# Designing an antibody Fv against a Psychrobacter DUF3168 domain-containing protein

Target, the DUF3168 domain-containing protein from Psychrobacter: MDASKLIKSVLDPIVAGRVYPLKVPETAAAIVKGKPYIVYTPITSIDITTDDGHTGHERVPIQIDVYATTYGEANDTMKLALKQISNNIEGAAFDGRSPFPDPDLYRQTADIRIWGTIF

Starting Fv, numbered sequentially along each chain: VH: EVKLLESGPGLVAPSESLSITCTISGFSSSVKQVSWIRQPPGKGLEWLGVIDKDGDTDFNSLFKSRLSITRDNSKSQVFLEMDSLQTDDTAMYYCAKIGLEKNSNYWGQGTSVTVSS VL: EIVMTQSPKFMSTSIGDRVNITCKATQNIGSQLTWYQQKPGQSPQALIFLADERYTGVPARFTGSGSGTDFTLTINNVKSEDLADYFCLQTYQTPYTFGSGTKLEIK

The two are predicted to dock like this:
Amino acid sequence: MDASKLIKSVLDPIVAGRVYPLKVPETAAAIVKGKPYIVYTPITSIDITTDDGHTGHERVPIQIDVYATTYGEANDTMKLALKQISNNIEGAAFDGRSPFPDPDLYRQTADIRIWGTIF
Amino acid sequence: EVKLLESGPGLVAPSESLSITCTISGFSSSVKQVSWIRQPPGKGLEWLGVIDKDGDTDFNSLFKSRLSITRDNSKSQVFLEMDSLQTDDTAMYYCAKIGLEKNSNYWGQGTSVTVSS
Amino acid sequence: EIVMTQSPKFMSTSIGDRVNITCKATQNIGSQLTWYQQKPGQSPQALIFLADERYTGVPARFTGSGSGTDFTLTINNVKSEDLADYFCLQTYQTPYTFGSGTKLEIK
């Protein structure tokens, strides 16, 4: 299973498709302006040994970031994102969330782990 | 393996209420959302609503005024209630987990409901 | 609500043929499109999720393609057991909506 495709598909409905890997691309800068959006960052492991077995699958750590123009919108959007992940991704593990500083926007960050492959 | 099984009344008189139970067995804790779908005879599928593990629901607006969906996680059961049945509510009724992963789509066999006097 | 327009409504084909069934959404649904097969007298069985991913146990001759608004289920090398109704389902936005279905007959 492609973890990136799964995460994007699960989160797209919350922010009208404003879900991006790693960063918002220049071509989307106008699309996200003034609106909540989500950035996800898979953390690649070089250890090919799986942590729960020998199936060739691994639990992928992923950082989820929500950006919005108000604290309340960022918080509410993250709540919806985590609920969507919990409802739609089997075996998702949640390691925590917190507000995080950003010079121009309100940001919420969460760390999750899901089964699948990156790329 | 996850299995879903519907149990309903079969025959219902017009203007009466319908109650259907969906019983989940196997790895029932993995079934976090349950949808209800119906299929009138010879026709397509209609999504009625969904309930998640926290009891939060969403309904098809066409049925919202007369639908209730609840669940009892301790019994691994989900309940559909529908009021004011008419003959065009005659259908096969299904509960289903509609998932986005390789092993996450499960439908019950359905239970037939006929609305007739 | 998102309307799913499915075509054709009916198709008659021969064993070994290639069949294409299409669904078109009234708005962009990304890849949130599922394909189902329903054999006579049975409940629906899921074939494809996320537009192009096969569920476990689905034969490789079933493939899905498309994104956004236009989606296709392709059945390669049709077999007699493929006699069924086929439905798409969007899960992008509630109410979830099905296509009207395609009845596939095998000559």

All structures and outcomes here are computed predictions, and none has been tested experimentally.

## Around target E90 and K5

Round 1 combined heavy-chain K97R + light-chain L50F. K97 had formed a salt bridge with target E90, while L50 had rested against target K5 and shared a backbone hydrogen bond with it. The variant was predicted to bind worse than the starting design. R97 kept the bridge and hydrogen-bonded to the backbone of target N87, and F50 spread across target M1, K5, L6 and S9. However, the hydrogen bond at light-chain 50 disappeared, as did one between heavy-chain K53 and target S86. The bulkier side chains may have shifted the fit, though neither could be blamed alone.

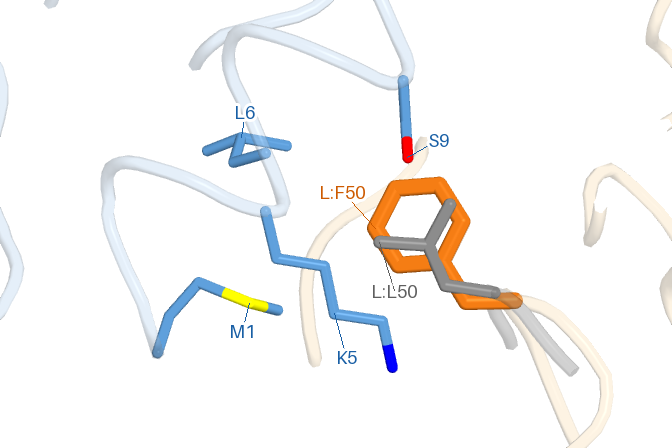
Light-chain L50F near target M1, K5, L6 and S9, with the old side chain in gray, the new one in orange and target residues in blue. Here and below, any dashes link polar atoms that lie close in one sampled model; the description keeps to bonds found in a majority of the models.

Round 2 tried heavy-chain S104T, at a CDR-H3 serine that only grazed target E90. Predicted binding was about the same, and the starting design remained the incumbent. Threonine made fuller contact with E90, but an extra methyl group beside a charged residue apparently offered little.

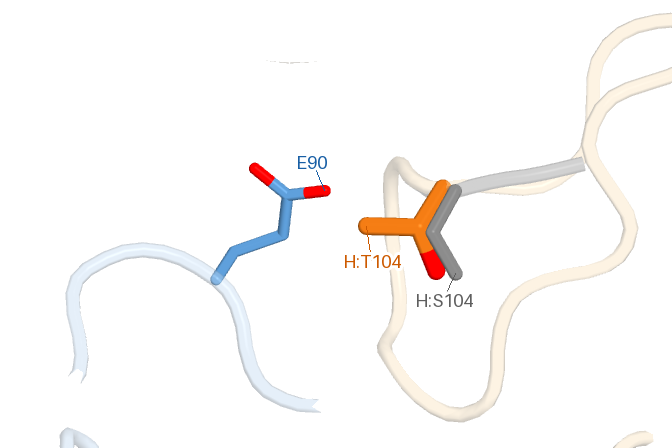
Heavy-chain S104T beside target E90.

## Around target K83 and P13

In round 3, heavy-chain D56Y replaced a CDR-H2 aspartate that lay against target K83 and formed a salt bridge with it. This design was expected to be a much weaker binder, and it could not be placed reliably on the target. Heavy-chain D52, D54 and D56 had made an acidic cluster around the lysine, so a large neutral ring probably removed useful charge and may have crowded the site.

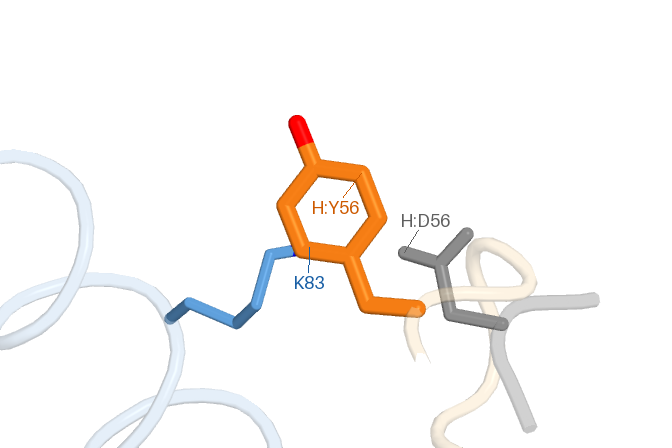
Heavy-chain D56Y beside target K83.

Round 4 paired heavy-chain D54L + light-chain Y92N. D54 had also bridged to target K83, and Y92, in CDR-L3, had lain against target D12 and P13. The pair was predicted to bind far worse, again with no dependable pose. Leucine cannot form a salt bridge and asparagine offers much less surface than tyrosine, so either loss could have mattered.

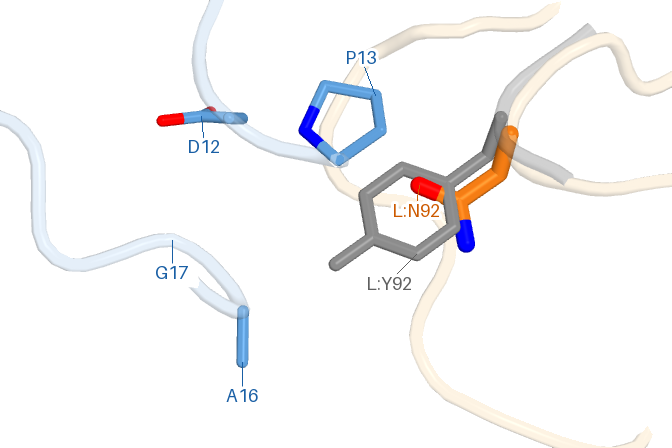
Light-chain Y92N, with the variant laid onto the earlier design's pose, near target D12, P13, A16 and G17.

## CDR-H3 and the neighbouring contact loops

Round 5 made the replacement heavy-chain E101Q. The glutamate had touched target L6 and hydrogen-bonded to the backbone of target E90, close to that residue's own negative charge. The variant was predicted to bind better and became the incumbent. Glutamine kept the L6 contact and the hydrogen bond, and also settled against target I89 and E90. Removing charge repulsion while preserving length and polarity was the likely benefit, and it came despite the loss of the hydrogen bond from heavy-chain K53 to target S86.

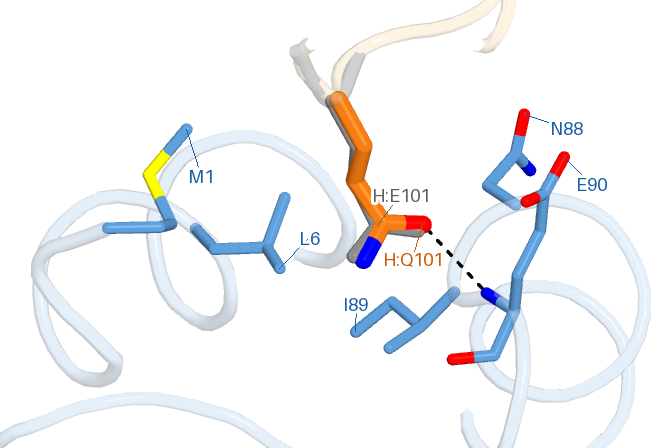
Heavy-chain E101Q among target M1, L6, N88, I89 and E90.

Light-chain Y92I, in round 6, exchanged the ring lying over target D12 and P13 for a branched aliphatic side chain. A weaker binder was expected, so the incumbent stood. Isoleucine held on to P13 but no longer reached D12, and added contacts from light-chain L50 to target K5 and light-chain E53 to target M1 did not compensate. Hydrophobicity alone seemed insufficient here without the tyrosine's reach and flat face.

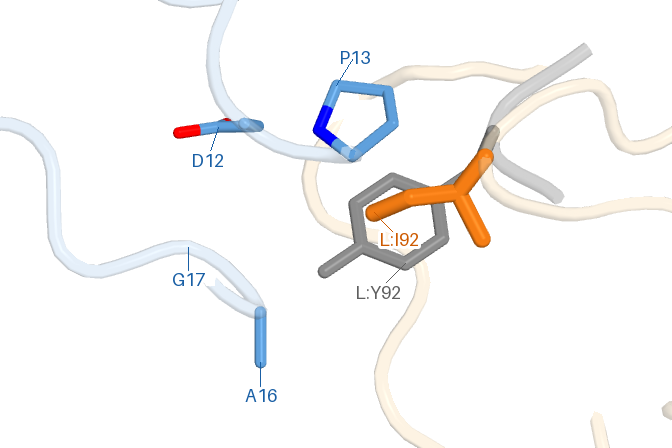
Light-chain Y92I near target D12, P13, A16 and G17.

Round 7 tested heavy-chain K32A + Q101D. K32, in CDR-H1, had touched target N87 and hydrogen-bonded to the backbone of target S86. Q101 had contacted target L6, I89 and E90 and bonded to the E90 backbone. This variant was predicted to bind far worse. A32 still touched N87 but lost its hydrogen bond. D101 kept L6 and the backbone bond, but gave up the other close contacts and put a negative charge back beside E90. Renewed repulsion would fit round 5, although the alanine could also have contributed.

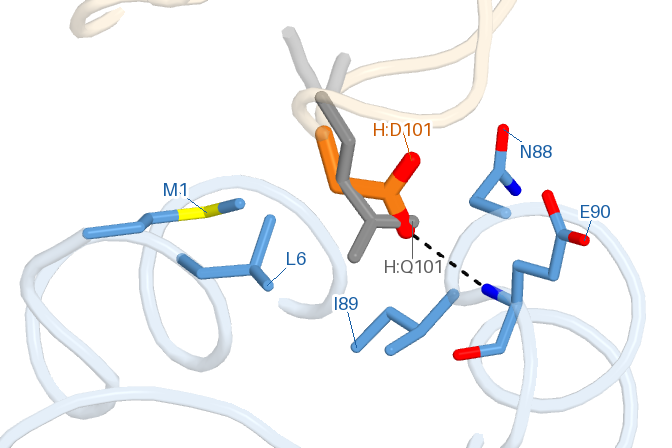
Heavy-chain Q101D among target M1, L6, N88, I89 and E90.

In round 8 the replacements were light-chain L50T + Y92D, at the leucine sharing a backbone hydrogen bond with target K5 and the tyrosine covering target D12 and P13. The result was expected to be a much weaker binder, and its position on the target was uncertain. Aspartate would remove the ring and bring a like charge toward D12, a plausible penalty that could not be separated from the effect of T50.

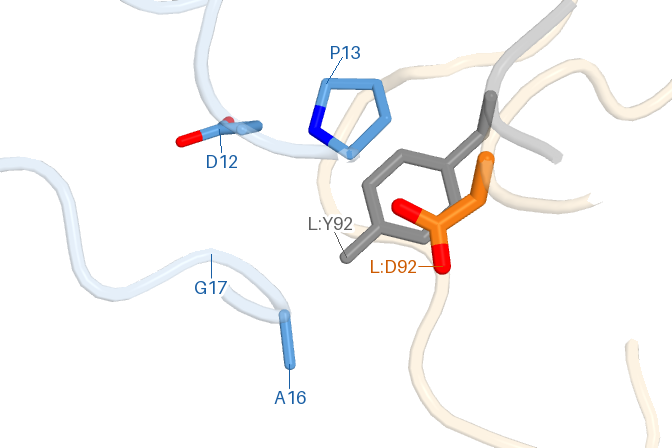
Light-chain Y92D near target D12, P13, A16 and G17.

## The target's two contact helices and adjoining loop

Round 9 joined heavy-chain Q33K + light-chain S31L. Q33 had rested against target N87, while S31 had only brushed target K5 and S9. Together they were predicted to bind better, and both were carried forward. K33 kept the N87 contact and added a hydrogen bond to target N88, and L31 lay against K5. Elsewhere, heavy-chain D52 gained contact with N87 and light-chain E53 with target M1, while heavy-chain K32 lost its bond to the target S86 backbone. A longer hydrogen-bond donor and a nonpolar partner for the carbon stem of K5 could each have helped, but neither was tested alone.

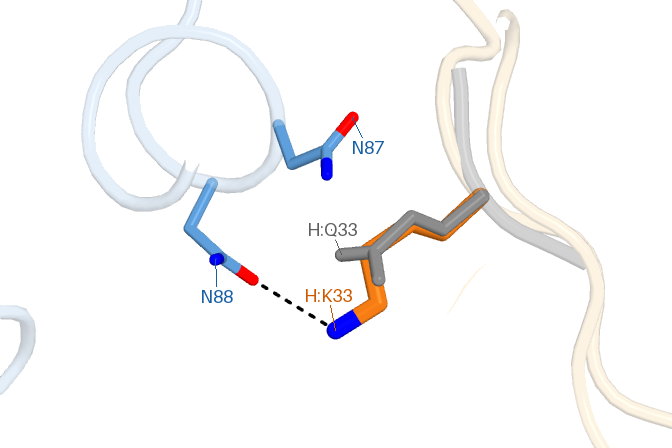
Heavy-chain Q33K beside target N87 and N88.

Round 10 brought heavy-chain D56E + Q101L. D56 had bridged to target K83, and Q101 had bonded to the target E90 backbone while touching L6, I89 and E90. The design was predicted to bind far worse than the incumbent, and no trustworthy pose emerged. Glutamate preserves charge but may have been too long for the acidic cluster, while a leucine side chain cannot hydrogen-bond. Either might explain the decline.

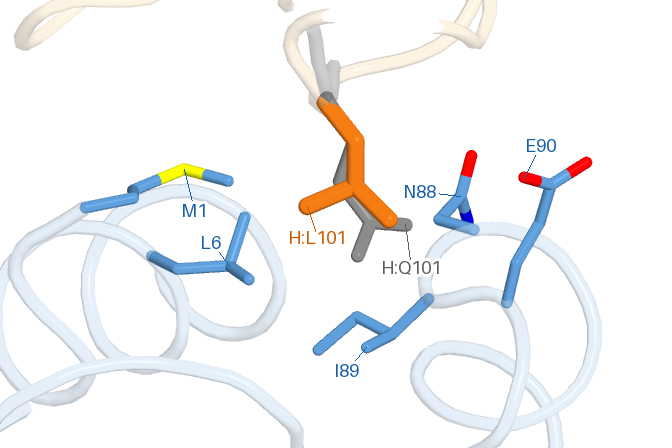
Heavy-chain Q101L among target M1, L6, N88, I89 and E90.

Round 11 examined light-chain Y92N by itself, again removing the ring from target D12 and P13. It was expected to be a weaker binder and was not kept. Asparagine scarcely reached P13 and lost D12, supporting the need for a broad side chain. The drop was smaller than in round 4, suggesting that heavy-chain D54L had added to that loss, although the incumbents differed.

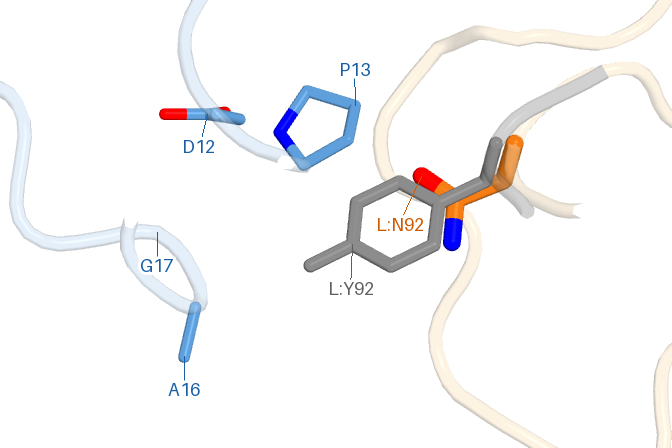
Light-chain Y92N near target D12, P13, A16 and G17.

## CDR-L1 and the edge of the heavy-chain interface

Round 12 combined heavy-chain N103D + light-chain Q32L. N103 had made no consistent contact with the target, whereas Q32 had touched target S9 and hydrogen-bonded to its backbone. This variant was predicted to bind better and took over as the incumbent. L32 gave up the hydrogen bond but lay against both S9 and target P13, while D103 still had no regular partner. Nonpolar contact with the proline was the more visible explanation, though an indirect effect of D103 could not be excluded.

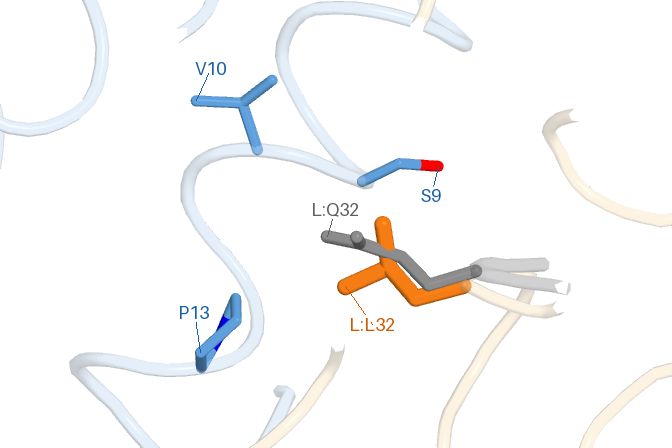
Light-chain Q32L near target S9, V10 and P13.

Heavy-chain K102S, in round 13, shortened a CDR-H3 lysine that had no lasting contact with the target. The variant was predicted to bind about as well as the incumbent and was not adopted. Serine found no partner either, suggesting that this side chain contributed little to the interface.

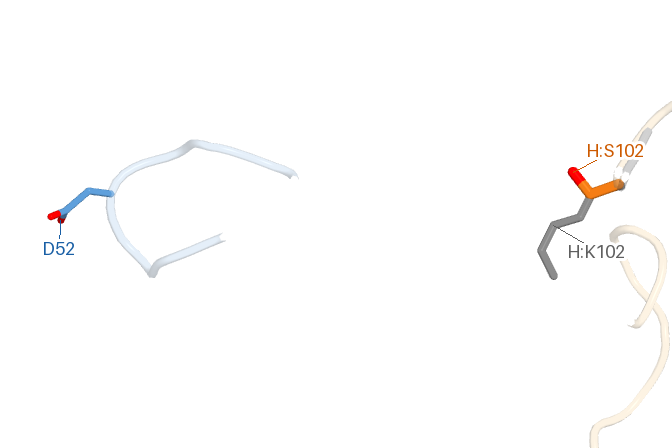
Heavy-chain K102S, shown with target D52.

Round 14 tried heavy-chain S30T + K102R, at a CDR-H1 serine just within reach of target E90 and the same unengaged lysine. Expected binding was essentially unchanged, so the incumbent stayed. T30 only skimmed E90 and R102 formed no stable contact, which probably explained why these conservative replacements mattered so little.

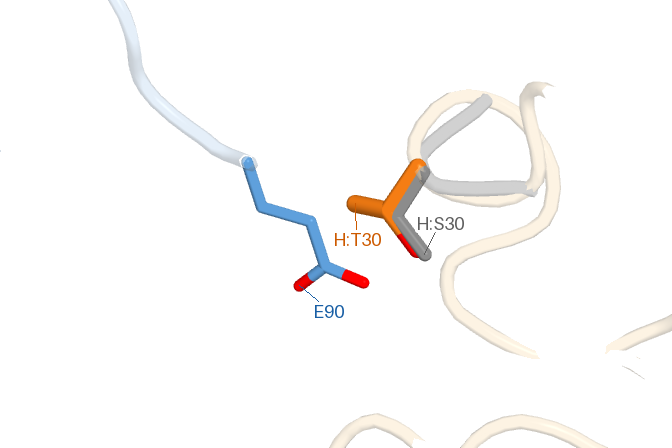
Heavy-chain S30T near target E90.

## The whole interface

The best design was that of round 12, carrying heavy-chain Q33K + E101Q + N103D and light-chain S31L + Q32L. It was predicted to bind far better than the starting Fv, with a confidently modelled interface.

Final sequence: VH: EVKLLESGPGLVAPSESLSITCTISGFSSSVKKVSWIRQPPGKGLEWLGVIDKDGDTDFNSLFKSRLSITRDNSKSQVFLEMDSLQTDDTAMYYCAKIGLQKDSNYWGQGTSVTVSS VL: EIVMTQSPKFMSTSIGDRVNITCKATQNIGLLLTWYQQKPGQSPQALIFLADERYTGVPARFTGSGSGTDFTLTINNVKSEDLADYFCLQTYQTPYTFGSGTKLEIK

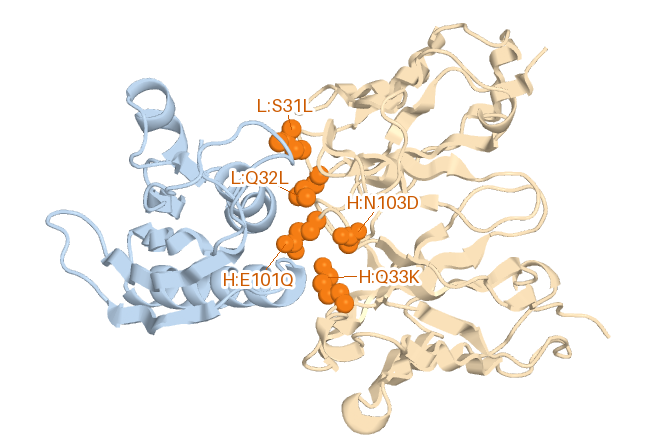
The final complex, with the target in pale blue, the binder in pale orange and side chains that differ from the start as orange spheres.

On the heavy chain, the predictions favored keeping aspartates at 52, 54 and 56 around target K83, and K97 opposite target E90. Position 101 was best served by neutral, polar glutamine, which could bond to the E90 backbone without repelling its side chain. Lysines at 32 and 33 covered target N87, with K33 reaching N88.

On the light chain, they favored tyrosine at 92 over target D12 and P13, with acidic D52 and E53 retained beside target K5. Leucines at 31 and 32 accompanied predicted gains along K5, S9 and P13, though each arrived with another replacement.

The predictions argued against disturbing the acidic cluster, placing an acid at heavy-chain 101 or shrinking light-chain Y92. Both designs that replaced light-chain L50 also fared worse, though it was never changed alone. The replacements tried at heavy-chain 30, 102 and 104 made little predicted difference.